# Nanobody mutations at a helical face of a HAD domain-containing protein

## The target and its site

The target was a HAD domain-containing protein from Burkholderiales; its sequence may represent one domain of a longer protein. The HAD superfamily consists largely of hydrolases.

Target sequence: MILFLDFDGVTHPFGCTIDQYFNRLNLLETWLRQQPGVNIVISSSWRVAHPFDEMQSFFSTDIQPRVIGATPIIKRDNWEQFDGEPPPTRFEREIEVTRWIAARAEPWHAWAALDDQAWLYKPFNPRVVLCDGRVGLTQRELARLDGILGLAPGLKV

The binder was a nanobody of 122 residues. Both chains are numbered sequentially from the first residue shown.

Starting binder sequence: QVQLVETGGGLVQAGGSLRLSCAASGNTENINKFGWYRQAPGKQRELVAAIYLLGFTKYADSVQGRFTISRDNAKNAVYLQMNSLTPEDTAVYFCNAKQLPADYYYYLYDYWGQGTQVTVSS

Modelled complex:
Amino acid sequence: MILFLDFDGVTHPFGCTIDQYFNRLNLLETWLRQQPGVNIVISSSWRVAHPFDEMQSFFSTDIQPRVIGATPIIKRDNWEQFDGEPPPTRFEREIEVTRWIAARAEPWHAWAALDDQAWLYKPFNPRVVLCDGRVGLTQRELARLDGILGLAPGLKV
Amino acid sequence: QVQLVETGGGLVQAGGSLRLSCAASGNTENINKFGWYRQAPGKQRELVAAIYLLGFTKYADSVQGRFTISRDNAKNAVYLQMNSLTPEDTAVYFCNAKQLPADYYYYLYDYWGQGTQVTVSS
Repeated sequence: MILFLDFDGVTHPFGCTIDQYFNRLNLLETWLRQQPGVNIVISSSWRVAHPFDEMQSFFSTDIQPRVIGATPIIKRDNWEQFDGEPPPTRFEREIEVTRWIAARAEPWHAWAALDDQAWLYKPFNPRVVLCDGRVGLTQRELARLDGILGLAPGLKV
Repeated sequence: QVQLVETGGGLVQAGGSLRLSCAASGNTENINKFGWYRQAPGKQRELVAAIYLLGFTKYADSVQGRFTISRDNAKNAVYLQMNSLTPEDTAVYFCNAKQLPADYYYYLYDYWGQGTQVTVSS
């Protein structure tokens, strides 16, 4: 099972100060420890500027092996990615997510995306959970992920 | 636009130390990475050290354990402490900054200083 994970507006509030970066990550990691079948693929714009090993290091050491990759980057001037045609101008993150899935040997994995920017996905995509970017992720978004991924809620006892 | 100014280069004897400084000015929001590169005569420019916004660092194998990169986010400055220098460290040292604008599809902007000469005599 794959969770495509944004950072800004998800793991921390959008536009936050540097000391607030990843301040919601403990909440996500608590959920990940309850859901051991879920792996992370980074979809954040941070992947453009930051090496994968740095972004992997933001996670706790027990979660780091579950951060397995990052989505491909759609570059506006790289028409070779699109057979010599202009890159798409809408739903760009959904396209990057879909390209990552298509490149795998097992393209039928259950997946969800956790993001704060609705316009990066086709309207009404049932696999996208939207955070309030002013706050970041909460328990409400994590409960939505359980439903989308076909997972049992945390402790049942 | 970002402007980068290097200081601290000069002549030093083998085994000595130098500290390079790079000050960034202009639109310095969202500078994700600072780097020090060097170019010796007849060689390609090579990465020496990099530091990212949250303090993650990378070093060339040839300088690991001898050089230390640091940044001061409040001053928009980056530093390279160079210890145990050898004649092979002789080069022009360049400050580099990489900036990711808020626009999802823009390329990473790439800024370079003019360089500072480091000469290590035997």

Every structure and binding effect described here was inferred by computation; none was observed in an experiment.

The modelled site combined a greasy pocket (target Ile18, Tyr21, Phe22, Trp46 and Phe58) with a central strip (target Ser45, Val48, Ala49, His50 and Pro51). Acidic residues flanked it: target Asp53 and Glu54 on one side, and target Glu92 and Glu96, interspersed with basic Arg93, on the other.

In the starting model, the CDR2 residues Leu53 and Leu54 filled the pocket, while Tyr52, Phe56 and Lys58 covered the rim around target Pro51, with Lys58 paired to target Asp53. CDR1 Asn32 met target Ala49 and His50. In CDR3, Leu100 lay on the central strip, and Tyr104 and Tyr105 reached towards target Glu92, Arg93, Glu96 and Arg76.

## p.Tyr52Asn with p.Tyr104Met

The p.Tyr52Asn, p.Tyr104Met variant of the binder was predicted to lose a great deal of affinity, so the starting design remained the incumbent. CDR2 Tyr52 had packed against target His50, Pro51 and Glu54; CDR3 Tyr104 had packed against target Glu92 and Arg93 and hydrogen-bonded to Glu96. The variant could not be placed reliably, leaving its new contacts unknown. Both mutations removed an aromatic ring and its hydroxyl, which may have weakened both contact areas.

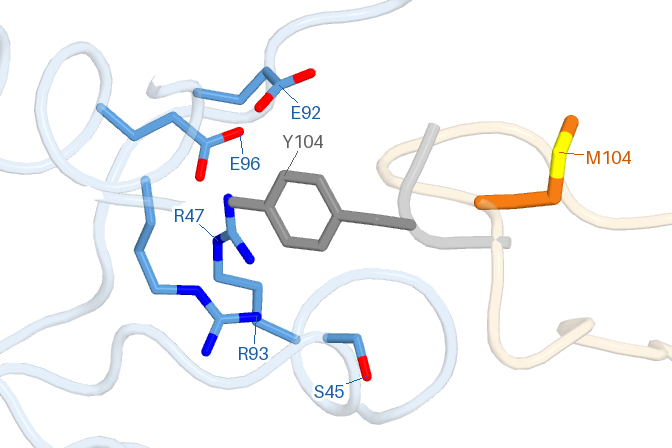
Close-up of p.Tyr104Met laid onto the earlier design's pose, with the old side chain gray, the new one orange, and target Ser45, Arg47, Glu92, Arg93 and Glu96 blue. Only one of the repeated predictions is pictured each time, with dashes for its possible hydrogen bonds; the text counts only contacts that most of the models share.

## p.Tyr104Val with p.Tyr107Gly

The p.Tyr104Val, p.Tyr107Gly variant's predicted affinity probably stayed level with the incumbent's, and neither CDR3 mutation was carried forward. Val104 gave up Tyr104's contacts with target Glu92, Arg93 and Glu96 and rested on target Ser45 and Val48 instead. Tyr107 had made no steady contact, and Gly107 made only marginal ones. Nearby, binder Asp103 and Tyr105 gained contacts with target Arg76, and Tyr105 also hydrogen-bonded to Glu96. These gains may have offset the losses.

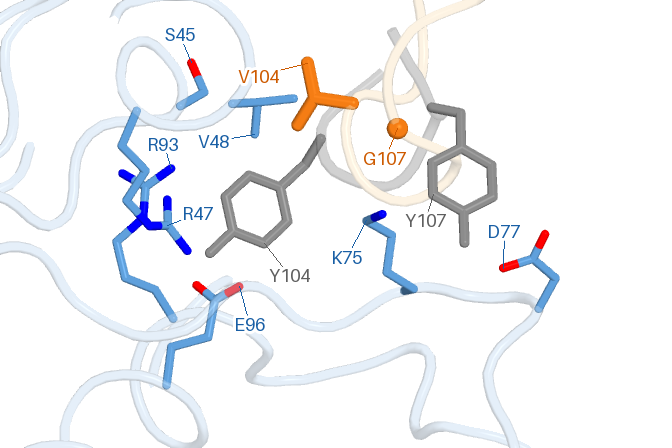
Close-up of p.Tyr104Val and p.Tyr107Gly with target Ser45, Arg47, Val48, Lys75, Asp77, Arg93 and Glu96.

## p.Asn32Phe with p.Phe56Asn

The p.Asn32Phe, p.Phe56Asn variant showed strongly reduced predicted binding to the target, and the incumbent was retained. CDR1 Asn32 had packed against target Ala49 and His50, with a hydrogen bond to His50. CDR2 Phe56 had covered target Pro51, Asp53 and Glu54. No dependable pose emerged for the variant. The pair placed a bulky, nonpolar ring where a small polar group had sat, and did the reverse at position 56; either change could have been harmful.

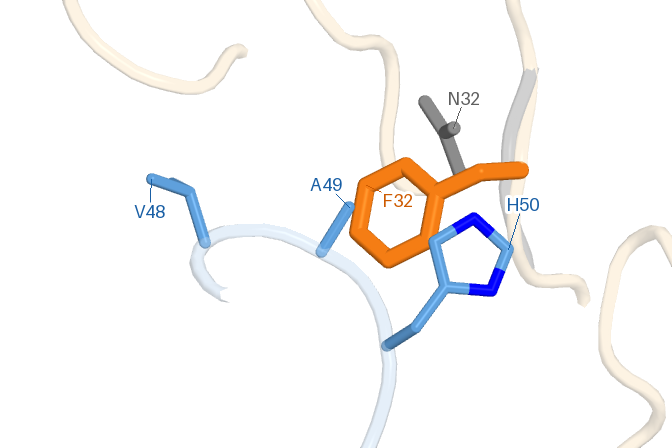
Close-up of p.Asn32Phe laid onto the earlier design's pose, with target Val48, Ala49 and His50.

## p.Asn32Tyr with p.Leu100Ile

Introduced into this binder, p.Asn32Tyr with p.Leu100Ile was a large predicted setback for binding, and the incumbent stood. Asn32 had contacted target Ala49 and His50, while CDR3 Leu100 had packed against target Ser45, Val48 and Ala49. The new contacts could not be modelled with confidence. Tyrosine can form hydrogen bonds, so its greater bulk at position 32 is a more plausible difficulty than lost polarity, though the isoleucine may have contributed.

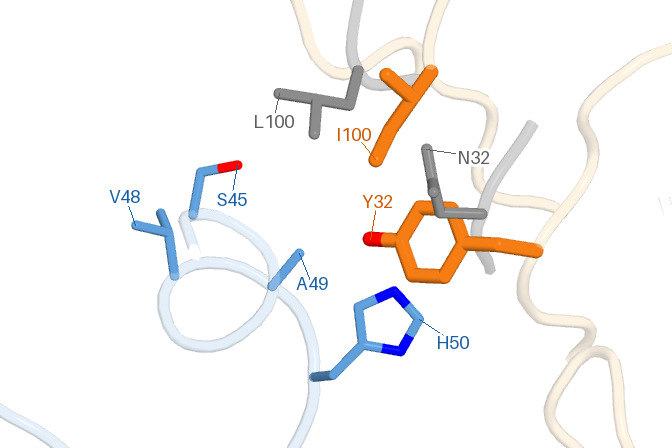
Close-up of p.Asn32Tyr and p.Leu100Ile with target Ser45, Val48, Ala49 and His50.

## p.Tyr52Thr with p.Tyr104Val

The p.Tyr52Thr, p.Tyr104Val variant of the binder was predicted to lose much of its affinity, leaving the incumbent unchanged. Tyr52 had lain against target His50, Pro51 and Glu54, and Tyr104 against target Glu92 and Arg93. The replacements had no trustworthy placement. Because Val104 had been tolerated alongside Gly107, suspicion falls more on Thr52, which keeps a hydroxyl but lacks the broad ring; the pairing does not prove it.

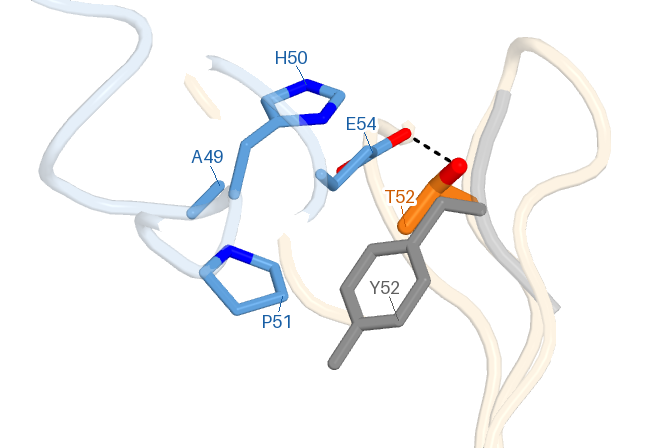
Close-up of p.Tyr52Thr with target Ala49, His50, Pro51 and Glu54.

## p.Tyr52Ile with p.Tyr105Asp

The p.Tyr52Ile, p.Tyr105Asp variant's predicted affinity probably sank far below the incumbent's, and both mutations were dropped. Tyr52 had packed against target His50, Pro51 and Glu54; CDR3 Tyr105 had packed against target Arg76. The variant's pose was too uncertain to show what replaced those contacts. Each mutation removed an aromatic side chain from the interface, a plausible source of the loss, but their shares cannot be separated.

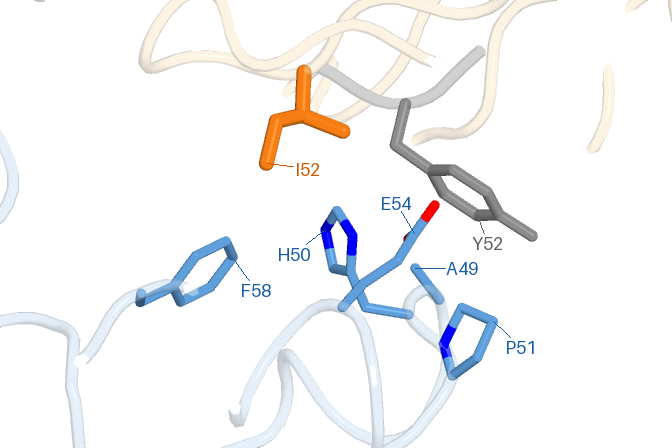
Close-up of p.Tyr52Ile with target Ala49, His50, Pro51, Glu54 and Phe58.

## p.Tyr104Trp with p.Tyr107Phe

The p.Tyr104Trp, p.Tyr107Phe variant showed reduced predicted binding to the target, and the incumbent was kept. Trp104 held none of Tyr104's contacts with target Glu92, Arg93 and Glu96. Position 107 had no steady contact before or after. Neighbouring Tyr105 lost its packing on target Arg76 but gained a hydrogen bond to Glu96. That single gain probably did not repay the lost contacts.

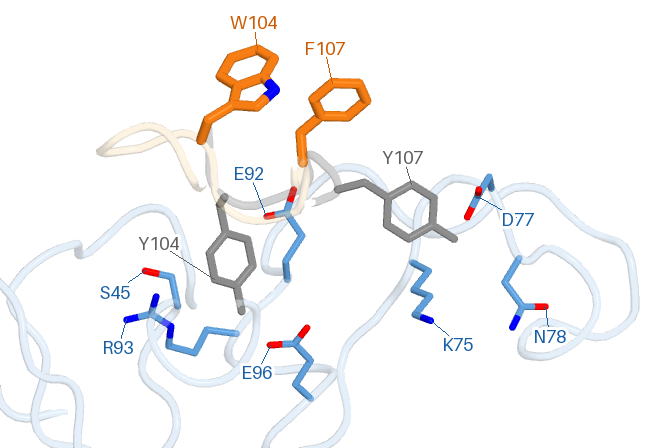
Close-up of p.Tyr104Trp and p.Tyr107Phe with target Ser45, Lys75, Asp77, Asn78, Glu92, Arg93 and Glu96.

## p.Tyr52Phe with p.Tyr106Phe

Introduced into this binder, p.Tyr52Phe with p.Tyr106Phe was a large predicted setback for binding, so the incumbent did not change. Tyr52 had packed against target His50, Pro51 and Glu54, whereas CDR3 Tyr106 had no steady contact. The variant lacked a reliable pose. Both mutations removed only a hydroxyl, yet no hydrogen bond had been recorded for either tyrosine, so the contacts do not explain the size of the loss.

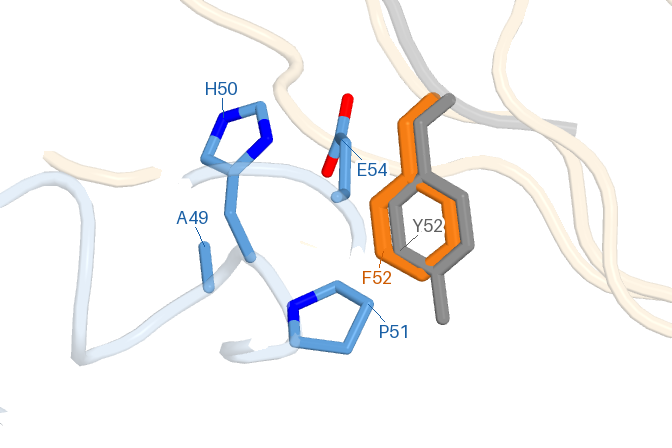
Close-up of p.Tyr52Phe with target Ala49, His50, Pro51 and Glu54.

## p.Phe56Asp with p.Tyr105Asp

The p.Phe56Asp, p.Tyr105Asp variant of the binder was predicted to lose affinity heavily, and the incumbent remained in place. Phe56 had packed against target Pro51, Asp53 and Glu54, and Tyr105 against target Arg76. No pose could be trusted for the replacements. At position 56, a negative charge would have faced two target acids, so repulsion is a reasonable inference, although Asp105 was changed at the same time.

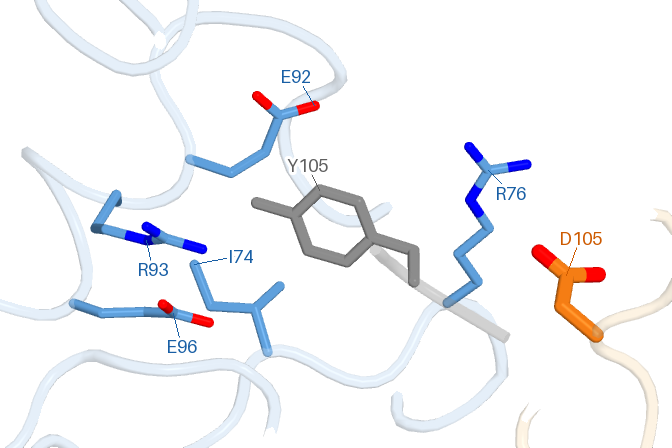
Close-up of p.Tyr105Asp laid onto the earlier design's pose, with target Ile74, Arg76, Glu92, Arg93 and Glu96.

## p.Phe56Leu with p.Tyr107Arg

The p.Phe56Leu, p.Tyr107Arg variant's predicted affinity probably sank far below the incumbent's, and neither mutation was adopted. Phe56 had covered target Pro51, Asp53 and Glu54; Tyr107 had made no steady contact. The new arrangement was not resolved with confidence. Leucine is greasy but smaller than phenylalanine and has no ring, which may have left the rim poorly covered. Arg107 could also have contributed.

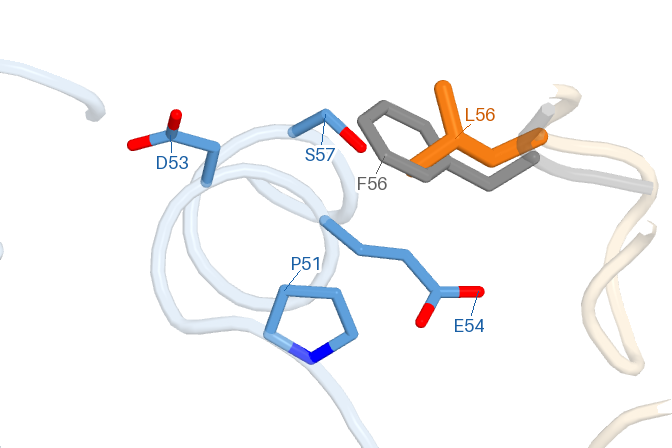
Close-up of p.Phe56Leu with target Pro51, Asp53, Glu54 and Ser57.

## p.Asn32Asp with p.Ala102Arg

The p.Asn32Asp, p.Ala102Arg variant showed greatly improved predicted binding to the target and became the incumbent, carrying both mutations forward. Asp32 preserved Asn32's packing on target Ala49 and His50 and its hydrogen bond to His50. CDR3 Ala102 had made no steady contact; Arg102 packed against target Asp8, Phe14 and Trp46 and formed a salt bridge with Asp8. Tyr104 lost its packing on target Glu92. The new opposite-charge pair is a likely contributor, but the mutations were not separated.

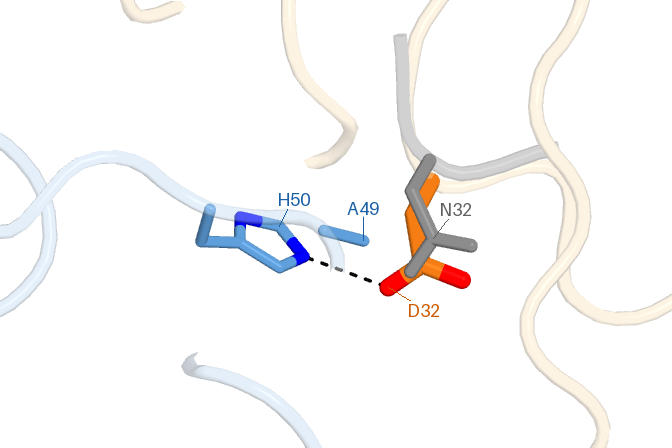
Close-up of p.Asn32Asp with target Ala49 and His50.

## p.Asn30Arg with p.Tyr106Asn

Introduced into this binder, p.Asn30Arg with p.Tyr106Asn was a predicted improvement for binding, and both joined Asp32 and Arg102 in the new incumbent. CDR1 Asn30 had only grazed target Tyr21; Arg30 packed against Trp46 and formed a salt bridge with Asp8, while Arg102 lost its own salt bridge to Asp8 and its packing on Trp46.

By this stage Tyr106 had been packing against target Ser45 and Glu96 and hydrogen-bonding to Arg93 and Glu96. Asn106 packed against Val48 and Ile73 and hydrogen-bonded to Glu96 and the backbone of Ile74. Tyr105 gained contacts with Glu92 and Glu96. The smaller amide may have suited this polar corner, but the gain belongs to the pair.

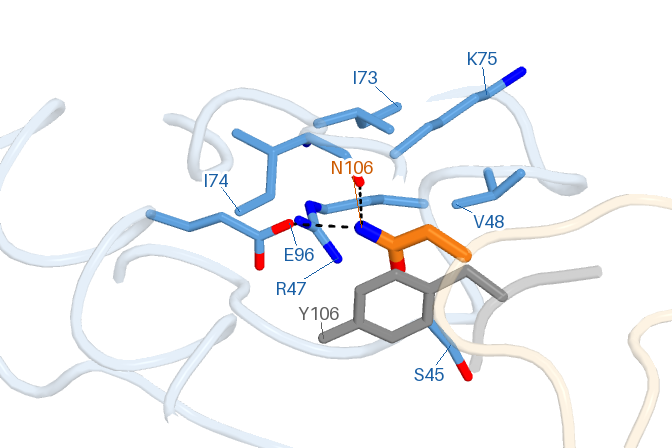
Close-up of p.Tyr106Asn with target Ser45, Arg47, Val48, Ile73, Ile74, Lys75 and Glu96.

## p.Asp32Ser with p.Leu100Ile

The p.Asp32Ser, p.Leu100Ile variant of the binder was predicted to lose affinity, and the incumbent kept Asp32 and Leu100. Ser32 retained packing and a hydrogen bond with target His50 but lost Ala49. Ile100 exchanged Leu100's contact with target Val48 for one with Ser45, keeping Ala49. Arg30 also lost its packing on Trp46. Serine's smaller size may explain the thinner contact at position 32.

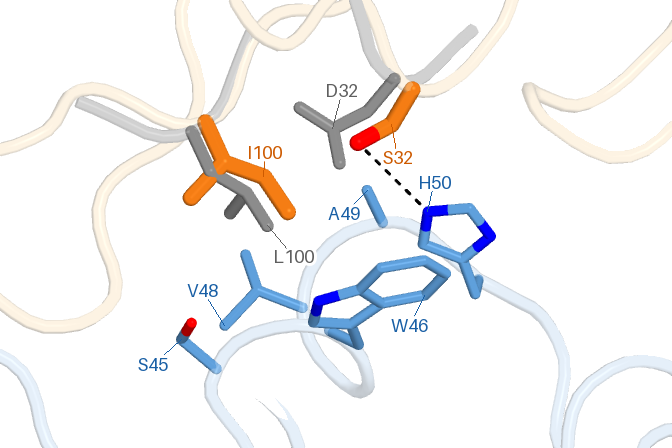
Close-up of p.Asp32Ser and p.Leu100Ile with target Ser45, Trp46, Val48, Ala49 and His50.

## p.Leu54Val with p.Phe56Ile

The p.Leu54Val, p.Phe56Ile variant's predicted affinity probably sank far below the incumbent's, and the incumbent was unchanged. Leu54 had filled the pocket formed by target Ile18, Tyr21, Phe22, Trp46 and Phe58, while Phe56 had covered Pro51, Asp53 and Glu54. The variant's contacts could not be assigned reliably. Both replacements were greasy but smaller, so poorer filling of the site is a plausible cause.

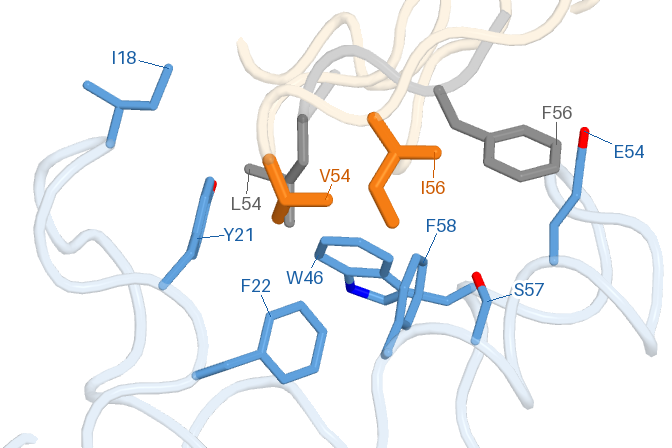
Close-up of p.Leu54Val and p.Phe56Ile with target Ile18, Tyr21, Phe22, Trp46, Glu54, Ser57 and Phe58.

## p.Phe56Glu with p.Tyr105Phe

The p.Phe56Glu, p.Tyr105Phe variant showed strongly reduced predicted binding to the target, and the incumbent was retained. Glu56 touched only target Glu54, losing Pro51 and Asp53. Phe105 kept Tyr105's packing on target Glu92, Arg93, Glu96 and Leu120 but lost its hydrogen bonds to Arg93 and Glu96. Contacts from Asp32, Lys58 and CDR3 Leu108 also thinned. Placing like charges together at position 56 probably added to the loss.

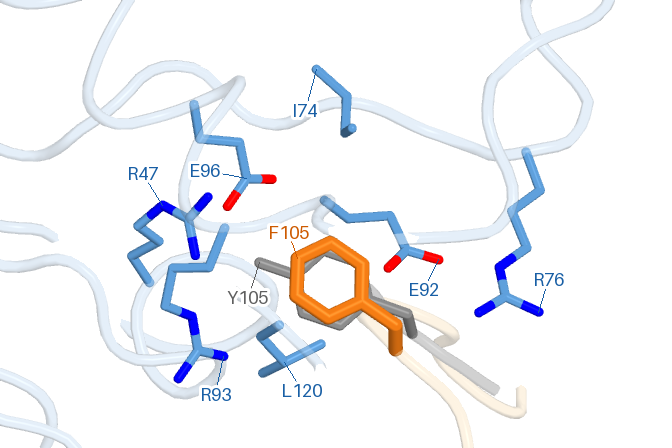
Close-up of p.Tyr105Phe from the pairing with p.Phe56Glu, with target Arg47, Ile74, Arg76, Glu92, Arg93, Glu96 and Leu120.

## p.Phe56Ser with p.Tyr105Phe

Introduced into this binder, p.Phe56Ser with p.Tyr105Phe was a predicted setback for binding, and the incumbent stood. Ser56 packed against and hydrogen-bonded to target Glu54 but lost Pro51 and Asp53. Phe105 again kept its packing without the hydrogen bonds, and Leu108 lost contact with Ala49. With Phe105 common to both rounds, Ser56 was predicted to be less damaging than Glu56, consistent with serine's lack of negative charge.

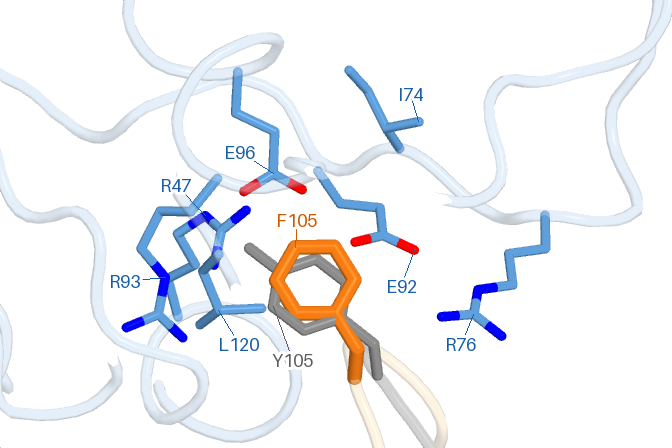
Close-up of p.Tyr105Phe from the pairing with p.Phe56Ser, with target Arg47, Ile74, Arg76, Glu92, Arg93, Glu96 and Leu120.

## The final design

The best design overall was the incumbent carrying p.Asn30Arg, p.Asn32Asp, p.Ala102Arg and p.Tyr106Asn. Its predicted binding was far better than that of the starting design, and its modelled interface was confident.

Final binder sequence: QVQLVETGGGLVQAGGSLRLSCAASGNTERIDKFGWYRQAPGKQRELVAAIYLLGFTKYADSVQGRFTISRDNAKNAVYLQMNSLTPEDTAVYFCNAKQLPRDYYNYLYDYWGQGTQVTVSS

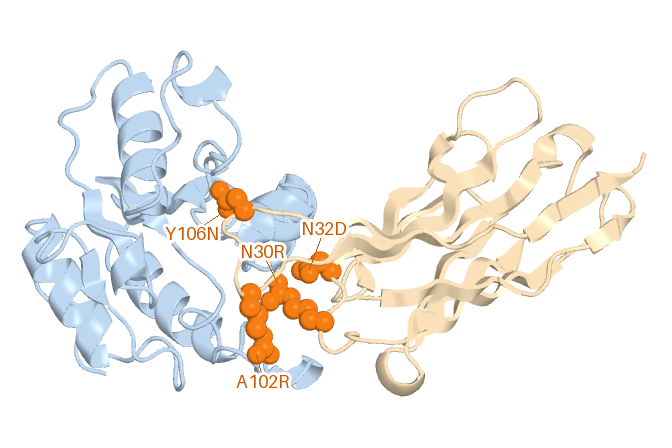
The whole final complex, with the target pale blue, the binder pale orange, and the side chains that differ from the start shown as orange spheres.

## What this target wants from a binder

The predictions favored a greasy CDR2 core with polar and charged contacts around it. Leu54 filled the target's pocket beside Leu53, and the one variant that shortened Leu54 fared badly, though Phe56 changed with it. Position 56 favored phenylalanine: polar, acidic and smaller greasy replacements all accompanied losses, and acids are best avoided beside target Asp53 and Glu54. Lys58, never varied, paired with Asp53.

Tyrosine was favored at position 52. Asparagine, threonine, isoleucine and even phenylalanine accompanied large losses, always with a second mutation.

Position 32 favored a small polar side chain, with aspartate in the best design; phenylalanine and tyrosine are poor prospects there. A positive charge near target Asp8 also looked useful, supplied first by Arg102 and then by Arg30. Leu100 is worth keeping, although isoleucine was never tested alone.

In the rest of CDR3, Tyr105 offered both packing and hydrogen bonds near target Arg93 and Glu96, and Asn106 suited the polar corner near Ile74 in the final model. Position 104 was more permissive: valine was tolerated in one pairing, while tryptophan accompanied a loss. Since most mutations were tested in pairs, these preferences are best confirmed one residue at a time.